Side-chain substitutions in a minibinder against a CARDB domain-containing protein

The target is a CARDB domain-containing protein from a marine sediment metagenome, possibly a single domain of it.

Target sequence: MRPQIEMKGIRWLESEDPTFEAGEVRTAIAQMTNPTAKAFSYTAELYLDVTKVATSGPIAFSLAPGETKPISFPVTMPAFEGTFPVYLDAFVGVELVGAFQATEDVTLVVTPAIIIGPITWE

Starting binder sequence: MARYLVRVTDEDGDETEQVVAASEVSQSGGKIMVRGPVLVRFDDDEPPVRVYFRIVVDADDPSGVTARNSFEYKGELRHYDVTQIERLDQ

Backbone model:
């Protein structure tokens, strides 16, 4: 039985729009399904851009035959602005069994800040 | 980056061959991942979409490997298969 995996899209926890502050930690959720009749153990990685400017690192999980699980991919966003495509690669051992790309890119922004010193009362 | 000839098969079995700039990333076990952009048509009434394929092959013999790649298109998971790659650079 060859290992297989299916994905039902990628969404970002607590956000409908993937526009985030640079440097934030954000979690993507993907519904992952084993469509086969045999259980497999997977390793998957969600990452931004072909150069992996941000990544979840490898996330391990198992799926029984026909099982679907929501899998969480926490990502620390880089400390700079930009718009980046989102990819998810899934493996069984060294075999690439899924190569997914999300429709929506992630956009990172930097919000300006002002440092306010202590307020004193006389 | 190197030039690759890439054969892509869509969900209907239609094949295209494209020459693309792709990169190689070493994997364990004597394998490499080849990755790069390709154009794929998911809807006859729409332009093709530029997507990013990945395929893992033996570094010594990249033949005989097919990789299914997926893209979420208009709310549905769609796929295209990379059925052949060939490095063109010397």
């Amino acid at each position: 039985m060859r290992p297989q995996i299916e994905m039902k899209g990628i969404r970002w926890l607590e956000s409908e729009d993937p526009t985030f502050e640079a440097g934030e930690v954000r979690t993507a959720i993907a519904q992952m399904t084993n469509p086969t009749a045999k259980a497999f153990s997977y390793t998957a990685e969600l990452y931004l851009d072909v150069t992996k400017v941000a990544t979840s690192g490898p996330i391990a999980f198992s799926l029984a035959p026909g099982e679907t699980k929501p899998i969480s991919f926490p990502v620390t966003m880089p400390a700079f602005e930009g718009t980046f495509p989102v990819y998810l690669d899934a493996f069984v051992g060294v075999e690439l069994v899924g190569a997914f790309q999300a429709t929506e890119d992630v956009t990172l922004v930097v919000t300006p800040a002002i440092i306010i010193g202590p307020i004193t009362w006389e | 980056m190197a030039r690759y000839l890439v054969r892509v098969t869509d969900e209907d079995g239609d094949e295209t061959e494209q020459v693309v700039a792709a990169s190689e990333v070493s994997q364990s076990g004597g394998k490499i991942m080849v990755r790069g952009p390709v154009l794929v048509r998911f809807d006859d009434d729409e332009p093709p979409v530029r997507v990013y394929f990945r395929i893992v092959v033996d570094a010594d013999d990249p033949s005989g490997v097919t990789a299914r790649n997926s893209f979420e298109y208009k709310g549905e998971l769609r796929h295209y298969d990379v059925t052949q790659i060939e490095r063109l650079d010397q």

Every complex described here is a computed model, and every outcome is a prediction rather than a measurement.

The first candidate puts p.Asn69Met into the starting binder, and the modelled interface deteriorates sharply. Asn69, on the binder's fifth strand, rests against target Ala99. With methionine there, the binder cannot be placed reliably, suggesting that a long, nonpolar side chain suits this spot poorly. The starting design remains the baseline, the best design so far.

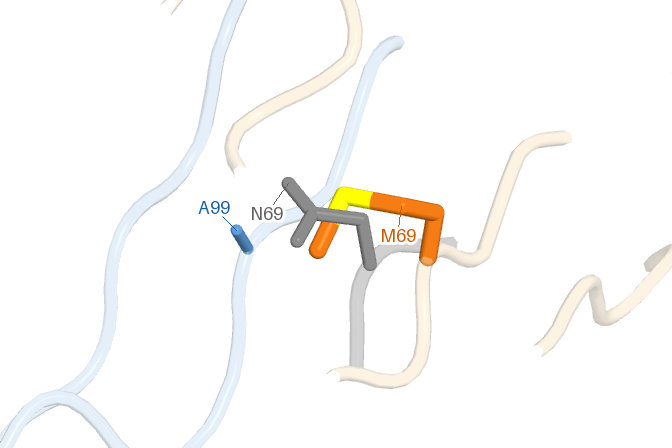
Binder p.Asn69Met beside target Ala99, with the old side chain in gray, the new one in orange and the target in blue. The close-ups each come from a single predicted structure, whose polar contacts are dashed; the discussion ignores those that don't recur across predictions.

On the same strand, p.Glu72Ser is predicted to diminish binding greatly. Glu72 makes backbone hydrogen bonds with target Gln101 and Thr103. Serine has the same backbone atoms, yet yields no trustworthy complex, so those bonds alone do not explain the loss. Glutamate stays.

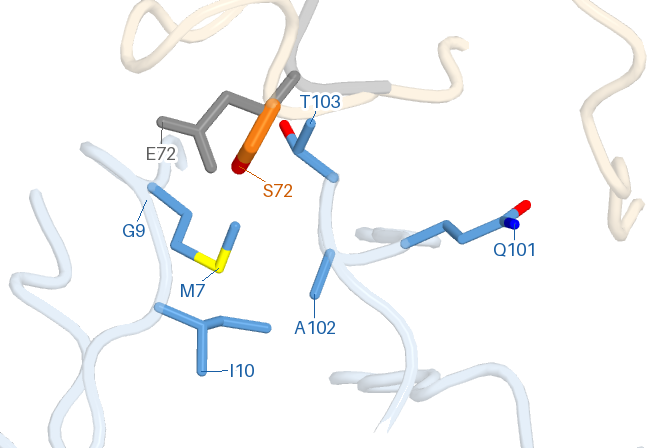
Binder p.Glu72Ser near target Met7, Gln101 and Thr103.

With p.Arg54Phe, on the fourth strand, predicted binding falls steeply. Arg54 lies against target Tyr87 and Ala99, forms a salt bridge with Asp89 and hydrogen-bonds to the backbone of Phe100. Phenylalanine can make neither polar interaction, which probably explains why no clear binding position emerges. Arginine is kept.

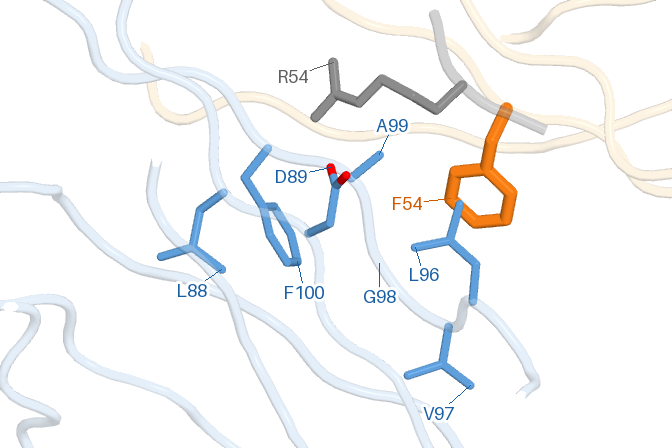
Binder p.Arg54Phe with target Asp89, Ala99 and Phe100.

The next candidate carries p.Glu72Thr, and its modelled interface deteriorates badly. Threonine generally favors strands, but the complex becomes too uncertain to tell whether the bonds to target Gln101 and Thr103 survive. Taken with serine, this hints that a short hydroxyl side chain is a poor replacement here. The baseline is unchanged.

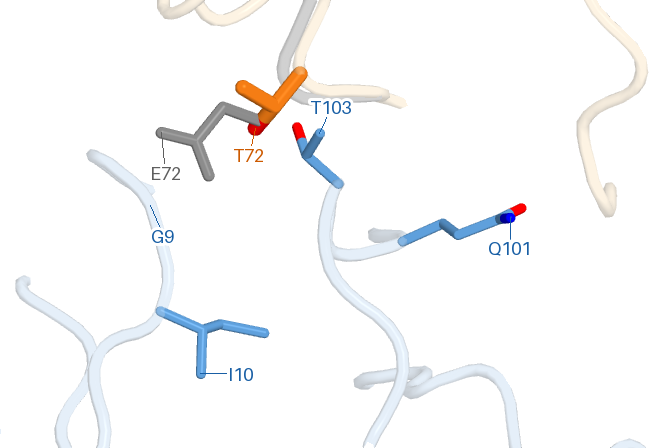
Binder p.Glu72Thr, overlaid on the baseline's pose, near target Gly9, Ile10, Gln101 and Thr103.

Back on the fourth strand, p.Tyr52Thr is predicted to boost binding. The binder's tyrosine leans on target Val50 and Tyr87. Threonine gives up Val50, keeps both the Tyr87 contact and a backbone hydrogen bond to target Gln101, and adds a hydrogen bond to Tyr87. Binder Arg35 now reaches Val50. The smaller residue may position its hydroxyl better while making room for a neighbor. This candidate becomes the baseline.

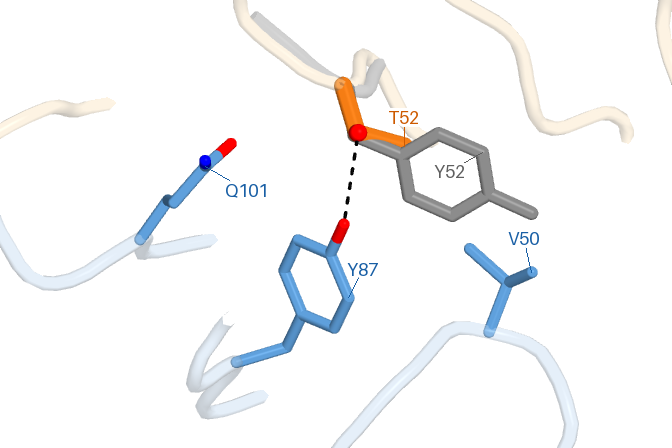
Binder p.Tyr52Thr among target Val50, Tyr87 and Gln101.

With p.Leu77Val, on the sixth strand, the modelled interface improves. Leucine touches target Phe100, whereas valine touches Lys8 as well. Elsewhere, binder Lys31 gains contact with target Val94, and binder Val56 with target Phe91. A compact, strand-favoring side chain may let the whole sheet settle closer. Val77 joins Thr52 in the baseline.

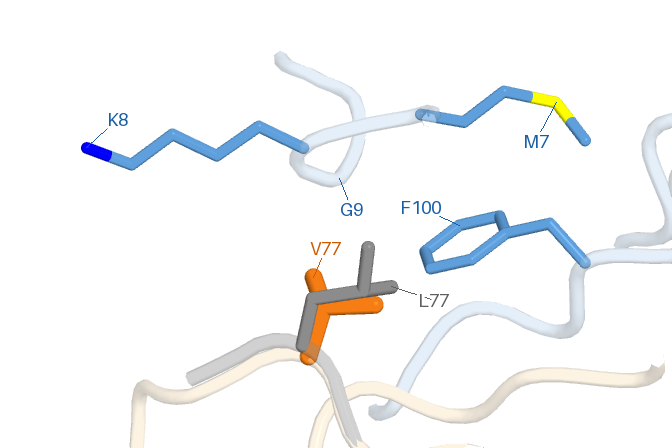
Binder p.Leu77Val beside target Met7, Lys8, Gly9 and Phe100.

The fourth-strand substitution p.Val51Ser is expected to diminish binding severely. Valine only grazes target Gln101, while serine hydrogen-bonds to it, and binder Ser70 gains contact with target Phe100. However, binder Arg68 loses its backbone pairing with target Ala99, and binder Phe71 leaves target Ala102 and Thr103. Valine may support the shape of the sheet, and a new hydrogen bond seems poor compensation for disturbing the next strand. Val51 stays.

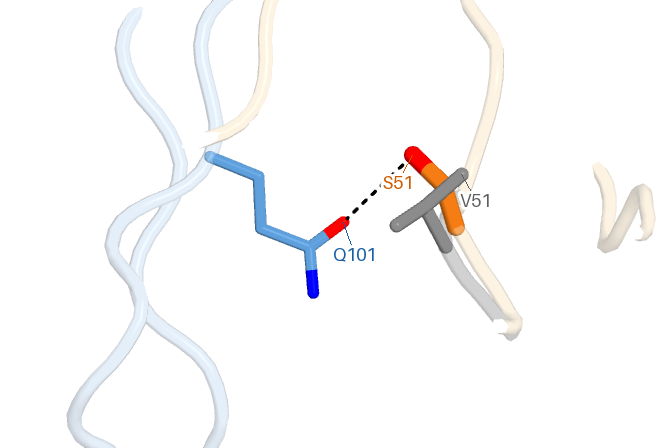
Binder p.Val51Ser next to target Gln101.

When p.Phe71Asp is made on the fifth strand, the modelled interface deteriorates drastically. The binder's ring covers target Gln101, Ala102 and Thr103, while the aspartate variant has no dependable placement. A small, charged group probably cannot replace that broad surface, and is costly to shield from water. The baseline keeps phenylalanine.

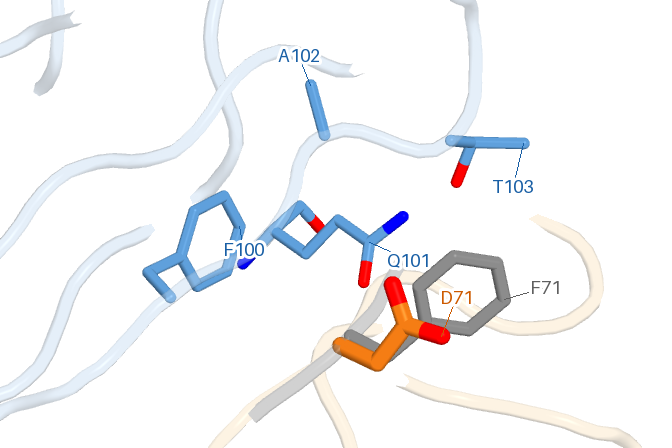
Binder p.Phe71Asp alongside target Phe100 through Thr103.

One position along, p.Ser70Met leaves predicted binding about the same. Both residues pair through their backbones with target Ala99 and Gln101, as neighboring strands do in a sheet. Methionine adds contact with target Gly98 and Phe100, but binder Lys31 slips off target Val94. The gain and loss may cancel, and the substitution is not adopted here.

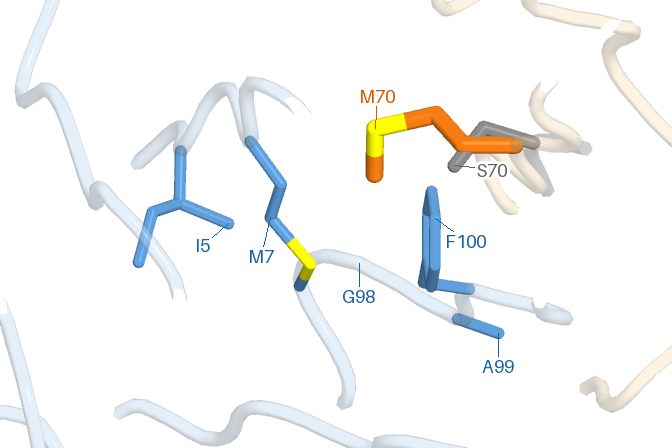
Binder p.Ser70Met near target Met7, Gly98, Ala99 and Phe100.

At the same site, p.Ser70Ile is predicted to diminish binding sharply. Isoleucine preserves the local backbone bonds and touches target Phe100, but binder Glu72 and Val77 both lose that ring, and binder Arg68 loses its backbone bond to target Ala99. Since methionine is tolerated, the likely problem is bulky branching close to the backbone. The baseline holds.

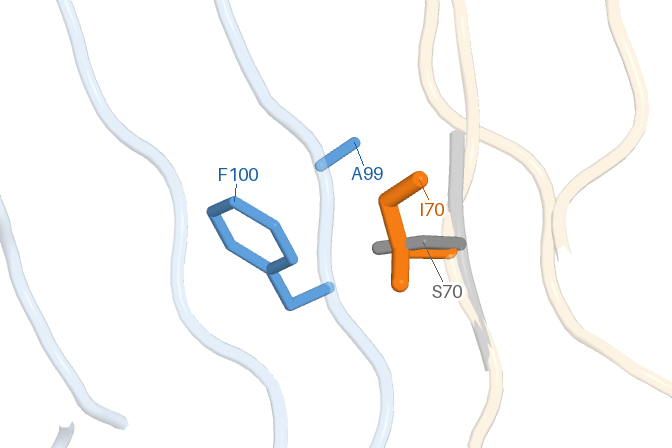
Binder p.Ser70Ile beside target Ala99 and Phe100.

With p.Val25Pro, on the second strand, the modelled interface deteriorates. Neither residue keeps a consistent hold on the target, so contacts do not explain this. Proline lacks a backbone amide hydrogen and may distort the binder's own sheet. Valine is retained.

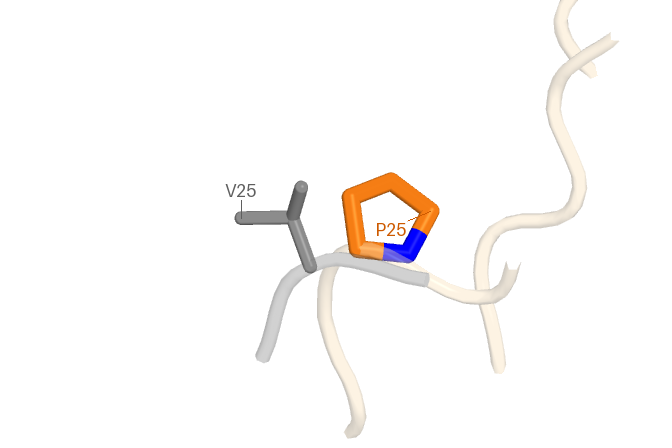
Binder p.Val25Pro, with no target residue near enough to draw.

The candidate bearing p.Arg54Leu shows a large drop in predicted binding and is set aside. Leucine might mimic arginine's hydrocarbon stem against target Tyr87 and Ala99, but no convincing complex forms in the model. As with phenylalanine, the likely cause is losing the salt bridge to target Asp89 and the hydrogen bond to the Phe100 backbone.

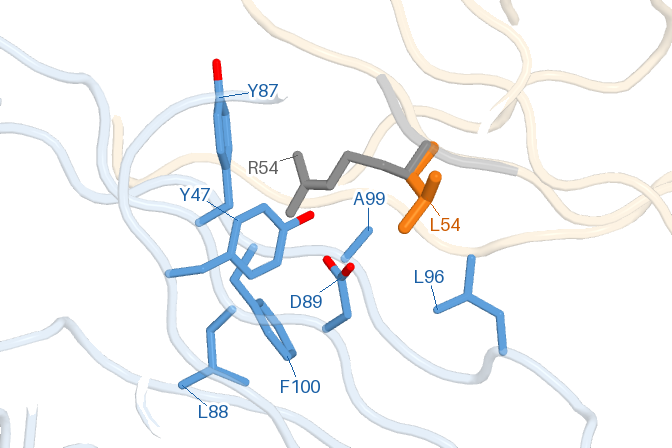
Binder p.Arg54Leu among target Tyr87, Asp89, Ala99 and Phe100.

Tried on the baseline containing Thr52 and Val77, p.Asn69Met again makes the modelled interface deteriorate severely. Asparagine now only brushes target Ala99, yet methionine still leaves the binder's position unresolved. So faint a contact cannot readily account for this, and Asn69 may instead help shape its own strand. It stays.

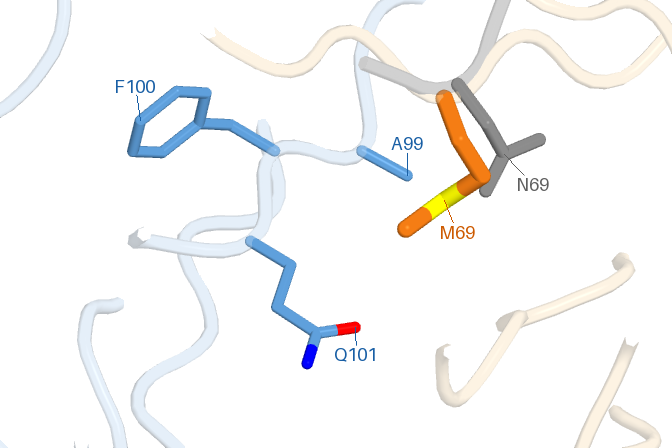
Binder p.Asn69Met, overlaid on the baseline's pose, beside target Ala99, Phe100 and Gln101.

The paired substitutions p.Ser23Asp/p.Ser70Met are predicted to boost binding. On the second strand, Ser23 has no lasting target contact, while Asp23 just reaches target Val50. Met70 keeps the backbone pairing with target Ala99 and Gln101 and adds contact with Phe100. Methionine alone makes little difference on this baseline, so Asp23 appears to contribute, by itself or together with Met70, although its slight contact does not show how. Both are carried forward.

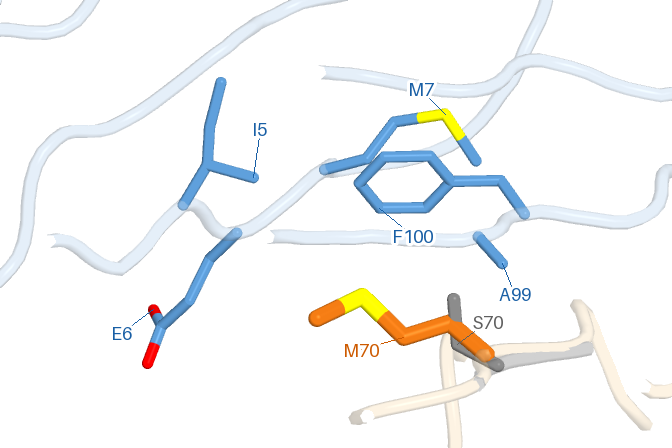
Binder p.Ser70Met with target Ile5, Met7, Ala99 and Phe100.

On the third strand, p.Arg35Met improves the modelled interface. Arginine lies against target Val50 and hydrogen-bonds to its backbone. Methionine gives up that bond but nestles against both Val50 and target Tyr87, and binder Asp23 now sits more firmly on Val50. A flexible, uncharged side chain plausibly suits this largely hydrophobic patch better. Met35 enters the baseline.

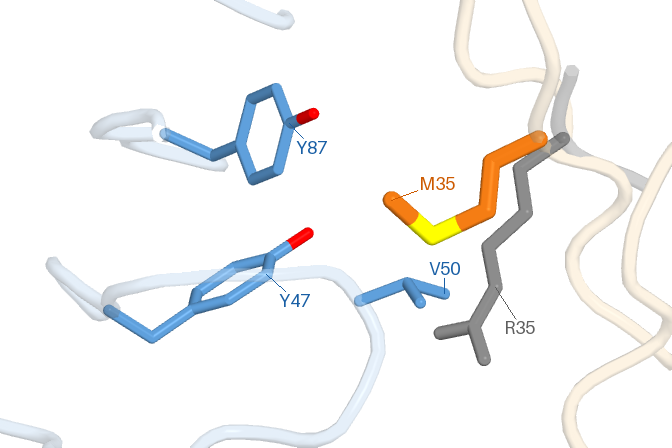
Binder p.Arg35Met near target Tyr47, Val50 and Tyr87.

Reversing a charge with p.Glu72Lys leaves the modelled interface about as good as before. Lysine keeps the backbone hydrogen bond to target Thr103 but loses glutamate's contact with target Phe100. Length may matter more than charge here, though serine and threonine were tried on a different baseline. Glu72 is kept.

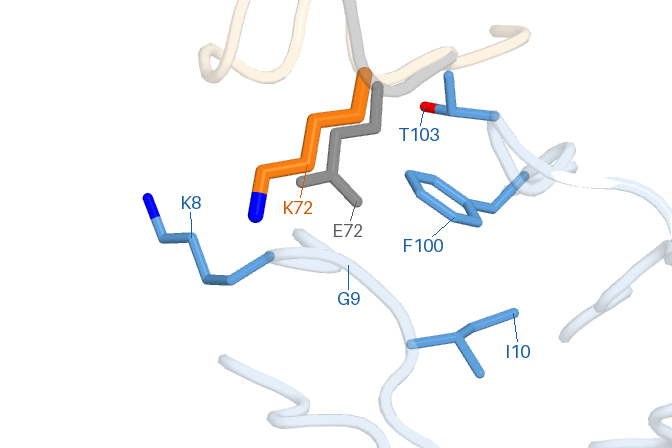
Binder p.Glu72Lys near target Lys8, Phe100 and Thr103.

With p.Phe71Tyr, predicted binding is essentially unchanged. Tyrosine still covers target Gln101 and Thr103, although it no longer touches Ala102. Set beside the aspartate result, this suggests that the aromatic ring is what counts and the hydroxyl adds little. Phe71 remains.

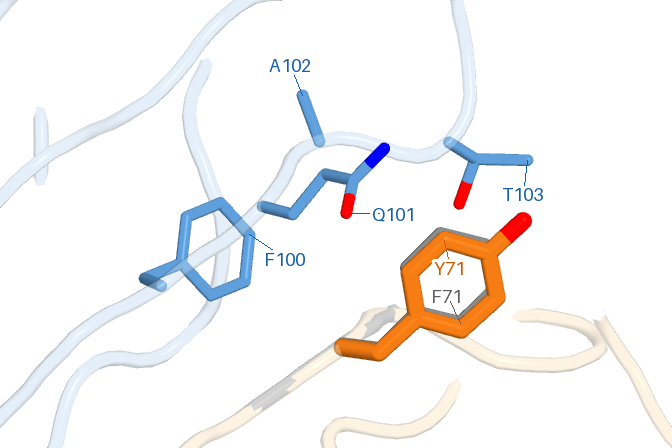
Binder p.Phe71Tyr alongside target Phe100, Gln101, Ala102 and Thr103.

The best design of the series carries p.Ser23Asp/p.Arg35Met/p.Tyr52Thr/p.Ser70Met/p.Leu77Val. Its interface is modelled with confidence, and it is predicted to bind far better than the starting design.

Final binder sequence: MARYLVRVTDEDGDETEQVVAADEVSQSGGKIMVMGPVLVRFDDDEPPVRVTFRIVVDADDPSGVTARNMFEYKGEVRHYDVTQIERLDQ

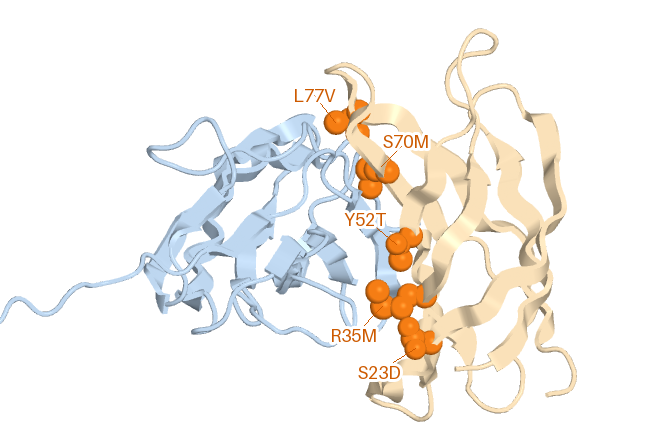
The whole final complex, with the target in pale blue, the binder in pale orange and side chains that differ from the start as orange spheres.

Against this target, the predictions favor a binder whose fifth strand hydrogen-bonds through the backbone at positions 68, 70 and 72 to target Ala99, Gln101 and Thr103. Along that strand they favor asparagine over methionine at 69, an aromatic ring at 71 and a long side chain of either charge at 72. Position 70 accepts serine or methionine, with methionine faring best alongside binder Asp23. Binder Arg54 appears to be the polar anchor, pairing with target Asp89 and bonding to the Phe100 backbone.

Around that center, the models prefer binder Thr52 and Met35 at the patch formed by target Val50 and Tyr87, and a compact Val77 against target Met7, Lys8 and Phe100. Binder Lys31 and Val56, never varied, cover target Val94, Phe91 and Leu96. The predictions disfavor hydrophobic replacements at binder position 54, isoleucine at 70, aspartate at 71 and short hydroxyl side chains at 72. They also favor keeping binder Val25 and Val51 over proline and serine respectively, even though those valines make little or no contact with the target.